# Shaping a minibinder against a carboxymuconolactone decarboxylase-like protein

Let's begin with the surface the binder covers. It is a largely helical stretch near the target's N-terminus, where leucines sit among small residues and arginines, with phenylalanines from a much later part of the chain alongside. The target is a bacterial carboxymuconolactone decarboxylase-like domain-containing protein, and our 84-residue minibinder faces it with two helices.

Here is the target: MTAPMISAYALRSLGRALSRPWALRGKSLGPALREQLILRVSSINQCTVCSAVHGGVARFEGLTDDDIRKARNPLADEQQDESTRLLLRYAEIRTADLERDFPDVVEAFDRTFPEPVKQEVRTVVDLFTFNNRFNNTWEGLLPGASRRRASMGLTGPREAK

And here is the starting binder: MKSEEEYLELYLEVENILKKIYNIYKEFKLSKAGKKFYRDLFEMLYNFGKGFVLFLPKDKQKILNKILEEIKKNFEELVKEKEV

A model of the two together, with the target as the first chain:
């Protein structure tokens, strides 16, 4: 099984992110939550490059190895507050192009978070949807990709309902 | 195997992104690193576009290559303007 690669959805995601370039440098999320978001998206898309880089950045921002593991694996999500869990769940849905299949999650996300936060979440998710798929395209040329993904605890998407 | 319609869709997404990069480069005050980032991204996506066009019929290749060359020319002129 191969990780998701460059596609029309990945290119549309990049285009959406570039429609809000100010949000790419936004500060509504805070650095720890932003890294958790990136780690979750990268785990769903099985991107070892992005996961390795942002594991390092997350440690710099003060996340423990346990925090990183929980960010990467939604089934081990022991986050303290509901809003963080909802935010990360929404990121899973959007990066996997499943918003139409989980309208209750989208509605809860839209109702729960202020507009600057929502714009920043969507923009980061969209940028990393592209980045993950771009890097997966290059990694697909190398042997051992499945072993590397497993060793990092990358999960791939939850099965769609 | 991707169809002609899928390659056209991929090309159109690239075209749209190239135009967005142009607008960002024109309208935003970019650092030296930011300028390099967008120039490199433009070059990569331009090459994706050229590659996707190769899978289209020759009449579409002629039209779309002209569009890509005009987009590239306009961006190169903008880059020169922002250097001085």
């Amino acid at each position: 099984m191969t990780a998701p690669m460059i596609s029309a959805y990945a290119l549309r995601s990049l285009g959406r992110a570039l429609s809000r370039p100010w949000a790419l440098r936004g500060k509504s999320l805070g650095p720890a939550l932003r890294e958790q978001l990136i780690l979750r998206v990268s785990s769903i898309n099985q991107c070892t490059v992005c996961s390795a880089v942002h594991g390092g950045v997350a440690r710099f921002e003060g996340l423990t190895d346990d925090d990183i593991r929980k960010a990467r694996n939604p089934l081990a999500d022991e986050q303290q507050d509901e809003s963080t869990r909802l935010l990360l769940r929404y990121a899973e849905i959007r990066t996997a192009d499943l918003e139409r299949d989980f309208p209750d999650v989208v509605e809860a996300f839209d109702r729960t978070f202020p507009e600057p936060v929502k714009q920043e979440v969507r923009t980061v998710v969209d940028l990393f949807t592209f980045n993950n798929r771009f890097n997966n395209t290059w990694e697909g040329l190398l042997p051992g990709a499945s072993r590397r993904r497993a060793s990092m605890g990358l999960t791939g998407p939850r099965e769609a309902k | 195997m991707k169809s002609e319609e899928e390659y056209l869709e991929l090309y159109l997404e690239v075209e749209n992104i190239l135009k967005k990069i142009y607008n960002i480069y024109k309208e935003f005050k970019l650092s030296k690193a930011g300028k390099k980032f967008y120039r490199d991204l433009f070059e990569m996506l331009y090459n994706f576009g050229k590659g996707f066009v190769l899978f289209l019929p020759k009449d579409k290749q002629k039209i779309l290559n002209k569009i890509l060359e005009e987009i590239k020319k306009n961006f190169e002129e903008l880059v020169k303007e922002k250097e001085v």

Every structure and outcome here is a computational prediction of the interface, with nothing measured in a lab. Each step alters the best design so far, the current lead, and is compared with it.

## Step 1: E13F/K20F

We start by turning two charged residues on the binder's first helix into phenylalanines. Glu13 lies against the target's Leu11 and forms a salt bridge with its Arg12, while Lys20 hydrogen-bonds to the target's Ser19 and Gly15 backbone.

The pair comes out far behind in the prediction, and the binder can no longer be placed reliably. Trading polar partners for bulky rings may be the cause, but we cannot separate the two changes.

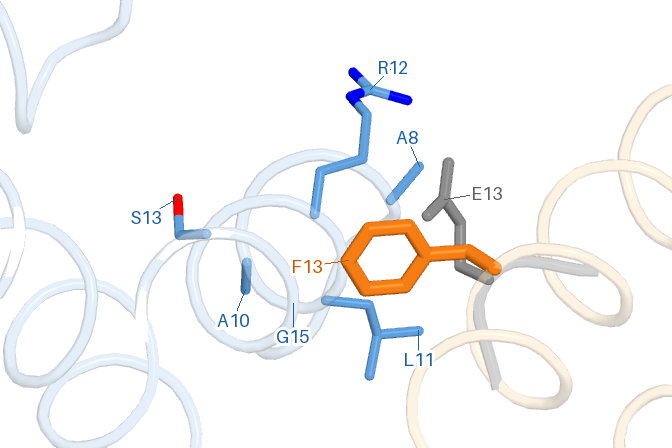
E13F is laid onto the earlier design's pose, with the old side chain gray, the new one orange, and target residues including Leu11 and Arg12 blue. In every panel, a dashed line is a polar contact in that particular model; the text goes by what most predictions agree on, which may be fewer bonds.

## Step 2: F28I

Phe28, in the loop after the binder's first helix, rests on the target's Pro21. We replace it with isoleucine, smaller but still hydrophobic.

The prediction is about level, so we keep the starting design. Ile28 finds no lasting contact, and binder Ile24 loses Pro21 too. At this stage, those contacts seem dispensable.

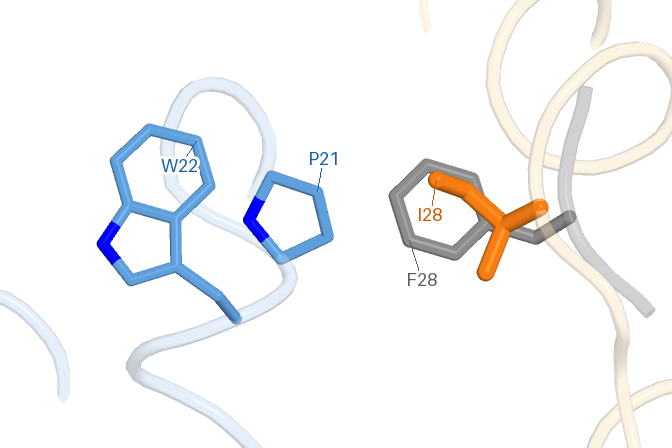
F28I is shown beside target Pro21 and Trp22.

## Step 3: I21A

On the first helix, Ile21 only grazes the target's Leu18. What happens if we trim it to alanine?

The variant comes out behind. Ala21 has no stable contact, and binder Ile24 leaves target Pro21, although the binder's Tyr38 and Leu41 now reach Leu18. The isoleucine may help position its neighbors, and so matter more than its light contact suggests.

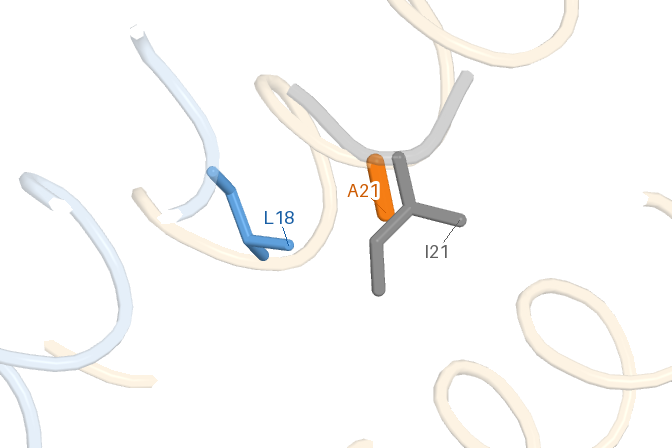
I21A appears next to target Leu18.

## Step 4: I17L

Binder Ile17 sits against the target's Leu11 and Leu14. Leucine keeps its volume and moves the branch point.

The two designs finish roughly even, and the current lead stays. Leu17 meets the same leucines, which probably explains the tie, even though binder Lys20 loses its hydrogen bond to target Gly15 and binder Ile24 loses target Pro21.

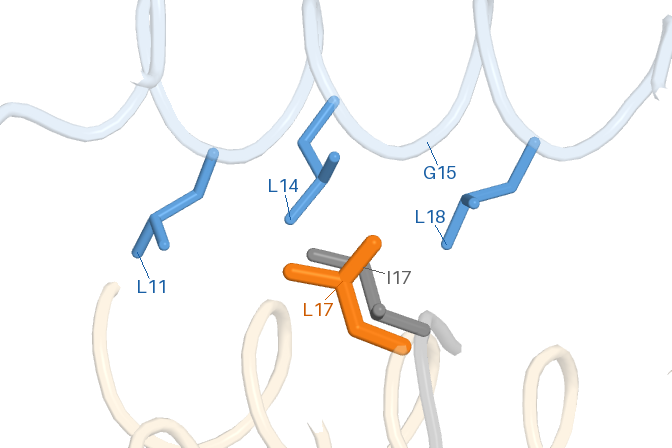
I17L is drawn with target Leu11, Leu14, Gly15 and Leu18.

## Step 5: I17W

Now that same Ile17, facing target Leu11 and Leu14, becomes tryptophan, the largest side chain.

In the prediction this falls far behind, with no dependable arrangement of the complex. The likely reason is space: a broad, rigid indole may not fit so close to the target's helix, however hydrophobic the surroundings.

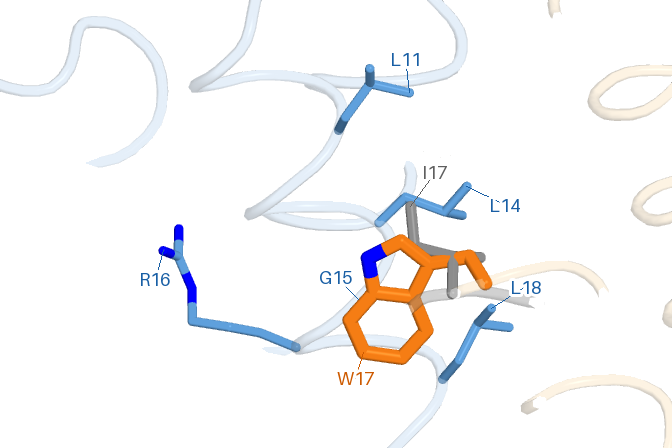
I17W is shown among target Leu11, Leu14, Gly15 and Leu18.

## Step 6: L45I

Let's move to the binder's second helix, where Leu45 touches the target's Leu14, and substitute isoleucine.

This comes out ahead and becomes the current lead. Ile45 keeps Leu14 and adds target Phe130. Elsewhere, binder Lys20 and Leu41 gain target Leu18, and binder Phe52 gains target Leu11 as Val14 loses it. Branching nearer the backbone appears to suit the place where the target's two segments meet.

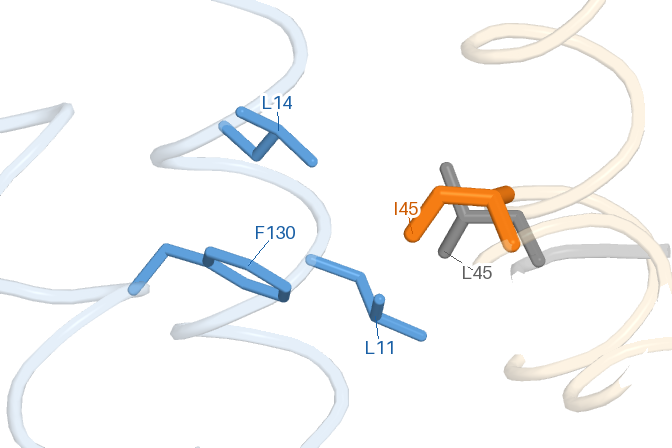
L45I is seen with target Leu11, Leu14 and Phe130.

## Step 7: Y38R/L41Y

Also on the second helix, Tyr38 brushes the target's Leu18, Pro21 and Leu24, and Leu41 leans on Leu18. They become arginine and tyrosine, respectively.

Together they land far behind the current lead, leaving the binder's placement uncertain. A charge beside a nonpolar patch could be responsible, as could crowding by the new ring, and this step cannot distinguish them.

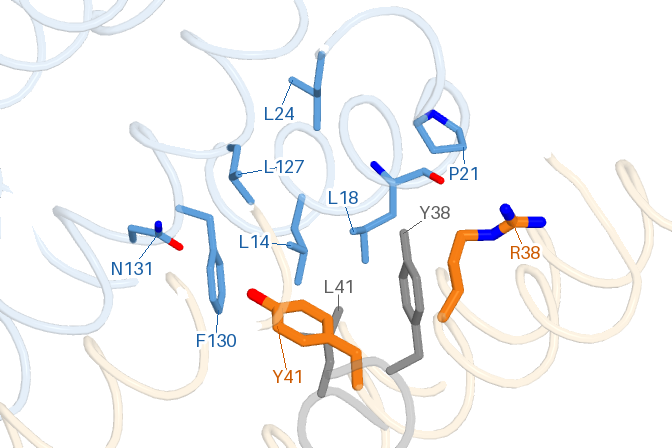
Y38R/L41Y is shown with target residues including Leu18, Pro21, Leu24 and Phe130.

## Step 8: E13R

Here we reverse a charge. Binder Glu13, which contacts target Leu11 and pairs with target Arg12, becomes arginine.

The reversal comes out behind in the prediction. Arg13 touches the target's Ala8, Leu11 and Arg12, but puts positive charge beside positive charge. Binder Glu9 also loses Ala8 and its own salt bridge to Arg12. Repulsion is the natural inference.

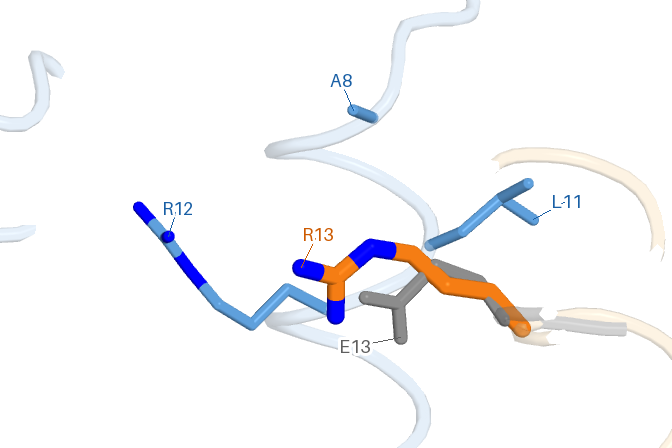
E13R is drawn against target Ala8, Leu11 and Arg12.

## Step 9: F48M

Phe48, on the binder's second helix, meets the target's Phe130 and Phe134. Methionine replaces its ring with a flexible nonpolar chain.

Methionine comes out ahead, and we carry it forward. It retains both phenylalanines, while binder Leu10 picks up target Leu11. A more pliable side chain may let the helices settle together, and an aromatic partner does not seem necessary here.

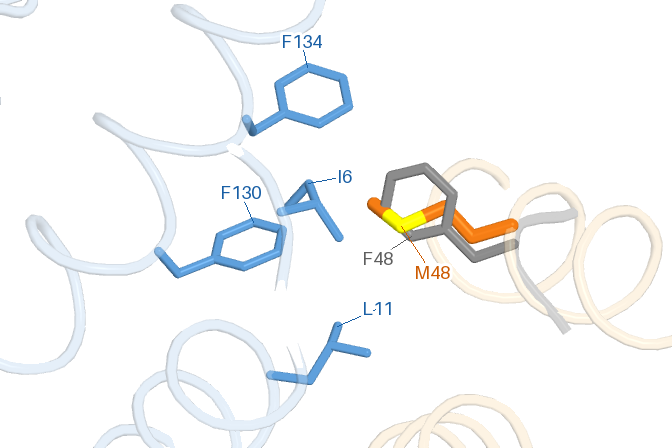
F48M appears with target Ile6, Leu11, Phe130 and Phe134.

## Step 10: F28N

Back in the binder's loop, Phe28 now touches both Pro21 and Trp22 of the target. We try the small, polar asparagine.

The prediction puts it behind. Asn28 holds no consistent contact, but neither did isoleucine, which tied in an earlier design. Perhaps hydrophobic character matters here, or perhaps the ring has more to lose now that it reaches Trp22.

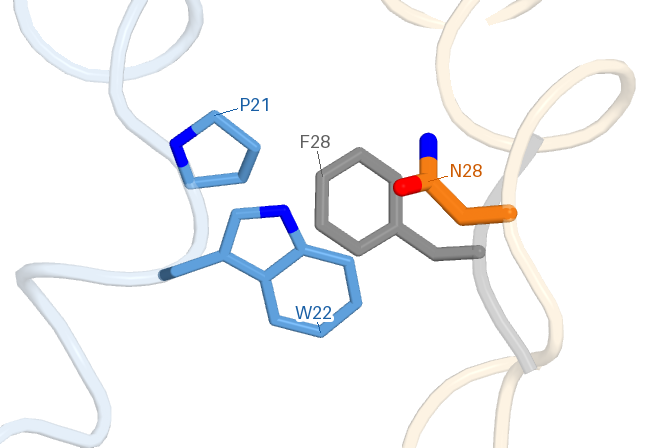
F28N is shown near target Pro21 and Trp22.

## Step 11: L10M/L41A

We alter a leucine on each binder helix. Leu10, against the target's Ser7, Ala8 and Leu11, becomes methionine, and Leu41, against its Leu18, becomes alanine.

The combination comes out ahead, so both changes enter the current lead. Met10 keeps the old partners and extends to target Ile6, while Ala41 only skims Leu18. Binder Lys2 gains a hydrogen bond to the Ile6 backbone, and binder Glu13 and Ile24 reach target Ala8 and Ser19, respectively. Binder Lys20 gives up Leu18 and its hydrogen bonds to target Gly15 and Ser19. Better coverage of the target's N-terminal loop may outweigh those losses, though neither change can claim the credit alone.

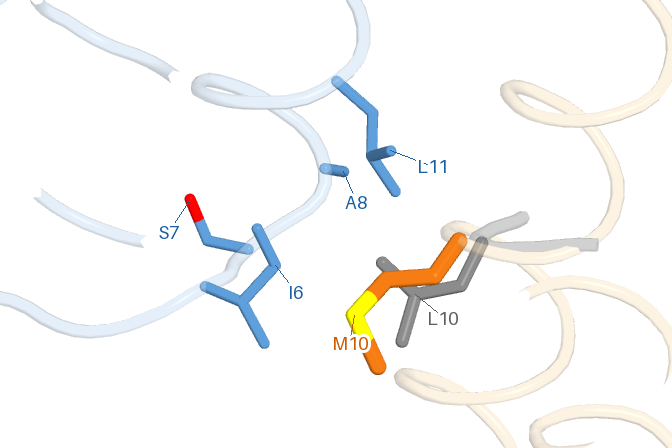
L10M is pictured with target Ile6, Ser7, Ala8 and Leu11.

## Step 12: E9D

Glu9, on the binder's first helix, currently rests against target Ala8. Aspartate keeps the charge on a shorter chain.

It is essentially a draw, and the change is not kept. Asp9 hardly reaches Ala8, suggesting that this contact contributes little.

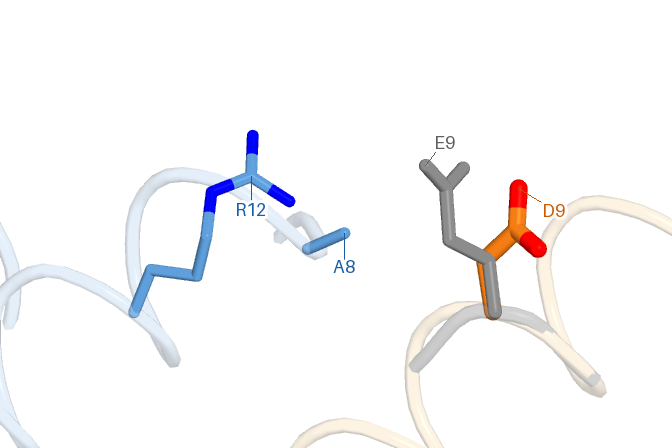
E9D is shown with target Ala8 and Arg12.

## Step 13: I24F

Near the end of that helix, Ile24 lies across the target's Ser19 and Pro21. We enlarge it to phenylalanine.

This one finishes behind in the prediction. Phe24 keeps only Pro21. Binder Ile17 shifts from target Leu14 to Gly15, which binder Lys20 no longer touches. The ring seems to disturb the fit further along the helix.

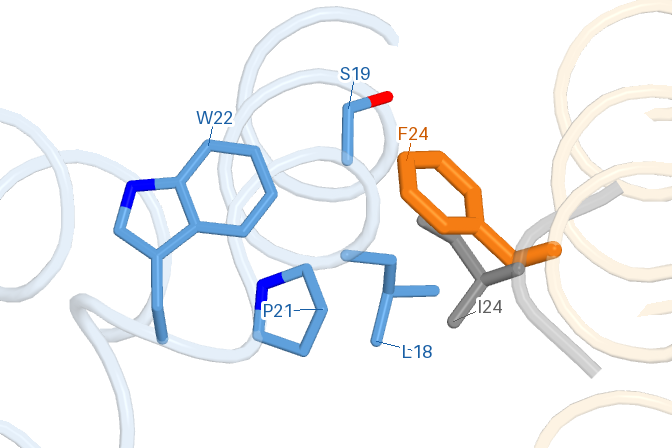
I24F is drawn beside target Leu18, Ser19, Pro21 and Trp22.

## Step 14: E13I

We return to binder Glu13, which touches target Ala8, Leu11 and Arg12 and forms a salt bridge with the last. Isoleucine removes the charge.

Neither design pulls ahead, so glutamate stays. Ile13 covers the same residues without the bridge. Binder Met10 loses target Ile6, binder Ile17 trades target Leu11 and Leu14 for Gly15, and binder Phe37 gains target Leu24. The salt bridge looks replaceable, perhaps by nonpolar contact.

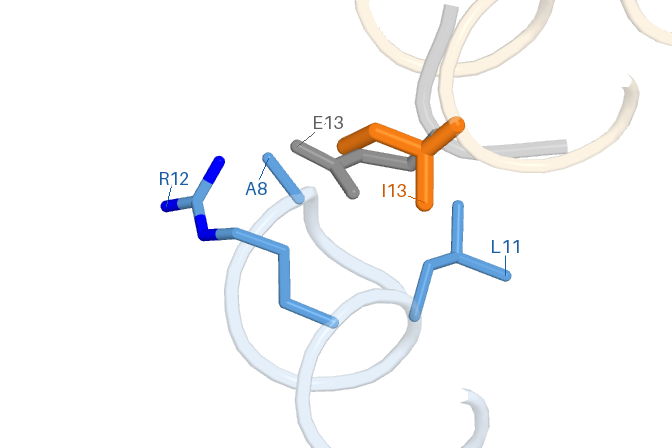
E13I appears opposite target Ala8, Leu11 and Arg12.

## Step 15: E13M/F37L

Next, Glu13, with those same partners, becomes methionine. At the same time Phe37, which contacts target Leu18 from the binder's second helix, becomes leucine.

The prediction places this pair behind. Met13 keeps the neighbors but not the salt bridge, and Leu37 leaves Leu18, making only glancing contact with target Leu24. Binder Tyr38 gains Leu24, and binder Ile17 loses target Leu14. Since position 13 tolerated isoleucine, suspicion falls on the lost ring, but F37L is not tested alone.

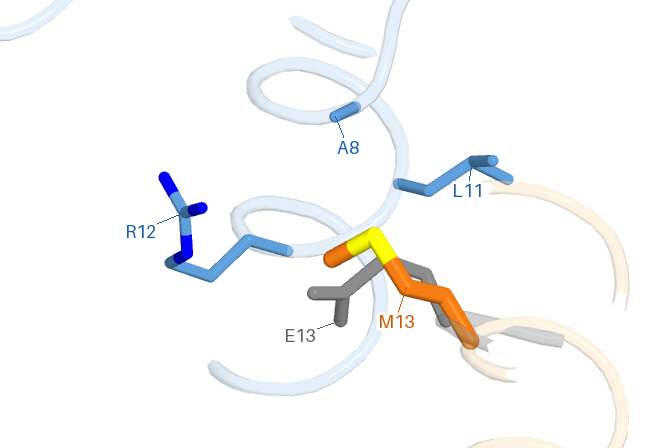
E13M is seen with target Ala8, Leu11 and Arg12.

## Step 16: M10S/I17A

Now we shrink two residues on the first helix. Met10, spanning the target's Ile6, Ser7, Ala8 and Leu11, becomes serine, and Ile17, against its Leu11 and Leu14, becomes alanine.

The result is far behind the current lead, with no trustworthy model of the complex. Removing so much nonpolar surface at once plausibly leaves the helix poorly anchored.

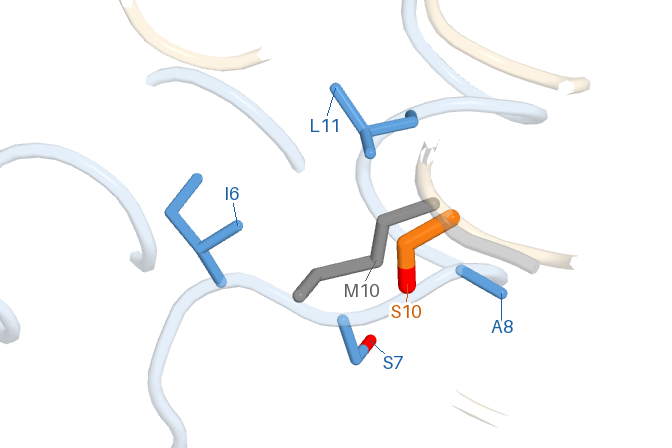
M10S is shown alongside target Ile6, Ser7, Ala8 and Leu11.

## Step 17: K2Y/I17A

Again Ile17, next to target Leu11 and Leu14, becomes alanine. This time we also put tyrosine in place of Lys2, which hydrogen-bonds from the binder's N-terminal loop to the target's Ile6 backbone.

This pair comes out ahead in the prediction and becomes the current lead. Tyr2 keeps the hydrogen bond, and Ala17 just brushes target Gly15. Binder Val14 and Met48 gain target Leu11, and binder Lys20 gains target Ser19. A small residue may let its neighbors close in, although the tyrosine could also be responsible. Since alanine is tolerated here, the previous setback probably involves losing Met10.

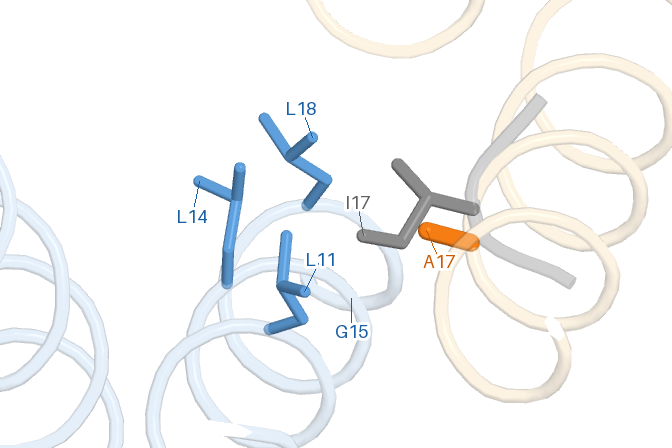
I17A is drawn with target Leu11, Leu14, Gly15 and Leu18.

## Step 18: M44W

On the binder's second helix, Met44 touches the target's Phe130. We substitute tryptophan.

The prediction is about even, and methionine stays. Trp44 keeps Phe130 and adds target Phe134, but binder Met48 loses target Ile6, so gain and loss may cancel.

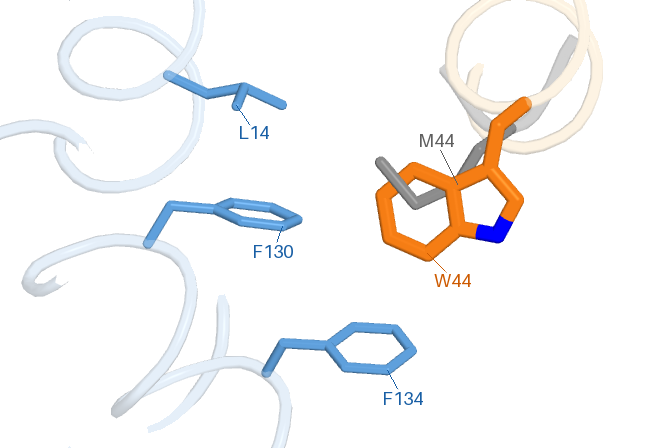
M44W appears with target Leu14, Phe130 and Phe134.

## What this target wants

The best design overall is the one from step 17, carrying K2Y/L10M/I17A/L41A/L45I/F48M. It comes out far ahead of the start in the prediction, with a confidently modelled interface.

Here is its sequence: MYSEEEYLEMYLEVENALKKIYNIYKEFKLSKAGKKFYRDAFEMIYNMGKGFVLFLPKDKQKILNKILEEIKKNFEELVKEKEV

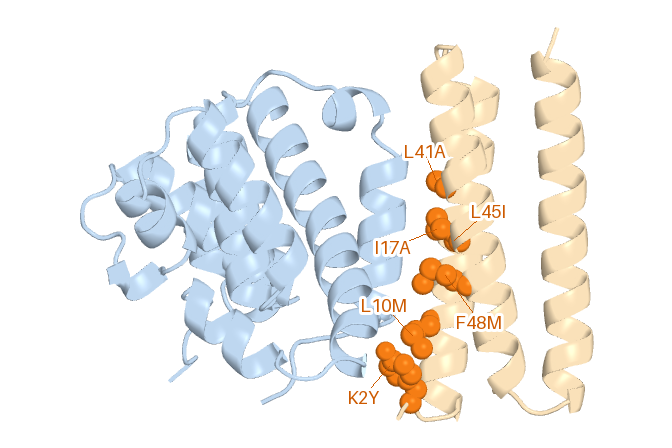
The whole final complex shows the target in pale blue and the binder in pale orange, with side chains that differ from the start as orange spheres.

The predictions favor a closely fitted, mostly nonpolar face. The binder's Met10, Val14, Met48 and Phe52 gather around target Leu11, and its Ile45 meets target Leu14. Binder Ile21, Phe37 and Tyr38 cover target Leu18, while Met44 and Met48 lie against target Phe130. The clearest individual gains are a beta-branched isoleucine at position 45 and a flexible methionine at 48. Tyr2 and Met10, beside the target's N-terminal loop, and the alanines at 17 and 41 are favored only as members of pairs.

At the edges, the predictions favor keeping binder Ile24 and a hydrophobic residue at 28 near target Pro21, and they accept either glutamate or isoleucine at 13, opposite target Arg12. They argue against positive charge at 13, large rings at 17 or 24, alanine at 21 and asparagine at 28. With less certainty, because the changes came in pairs, they also discourage serine at 10, leucine at 37, arginine at 38 and aromatic rings at 13, 20 or 41.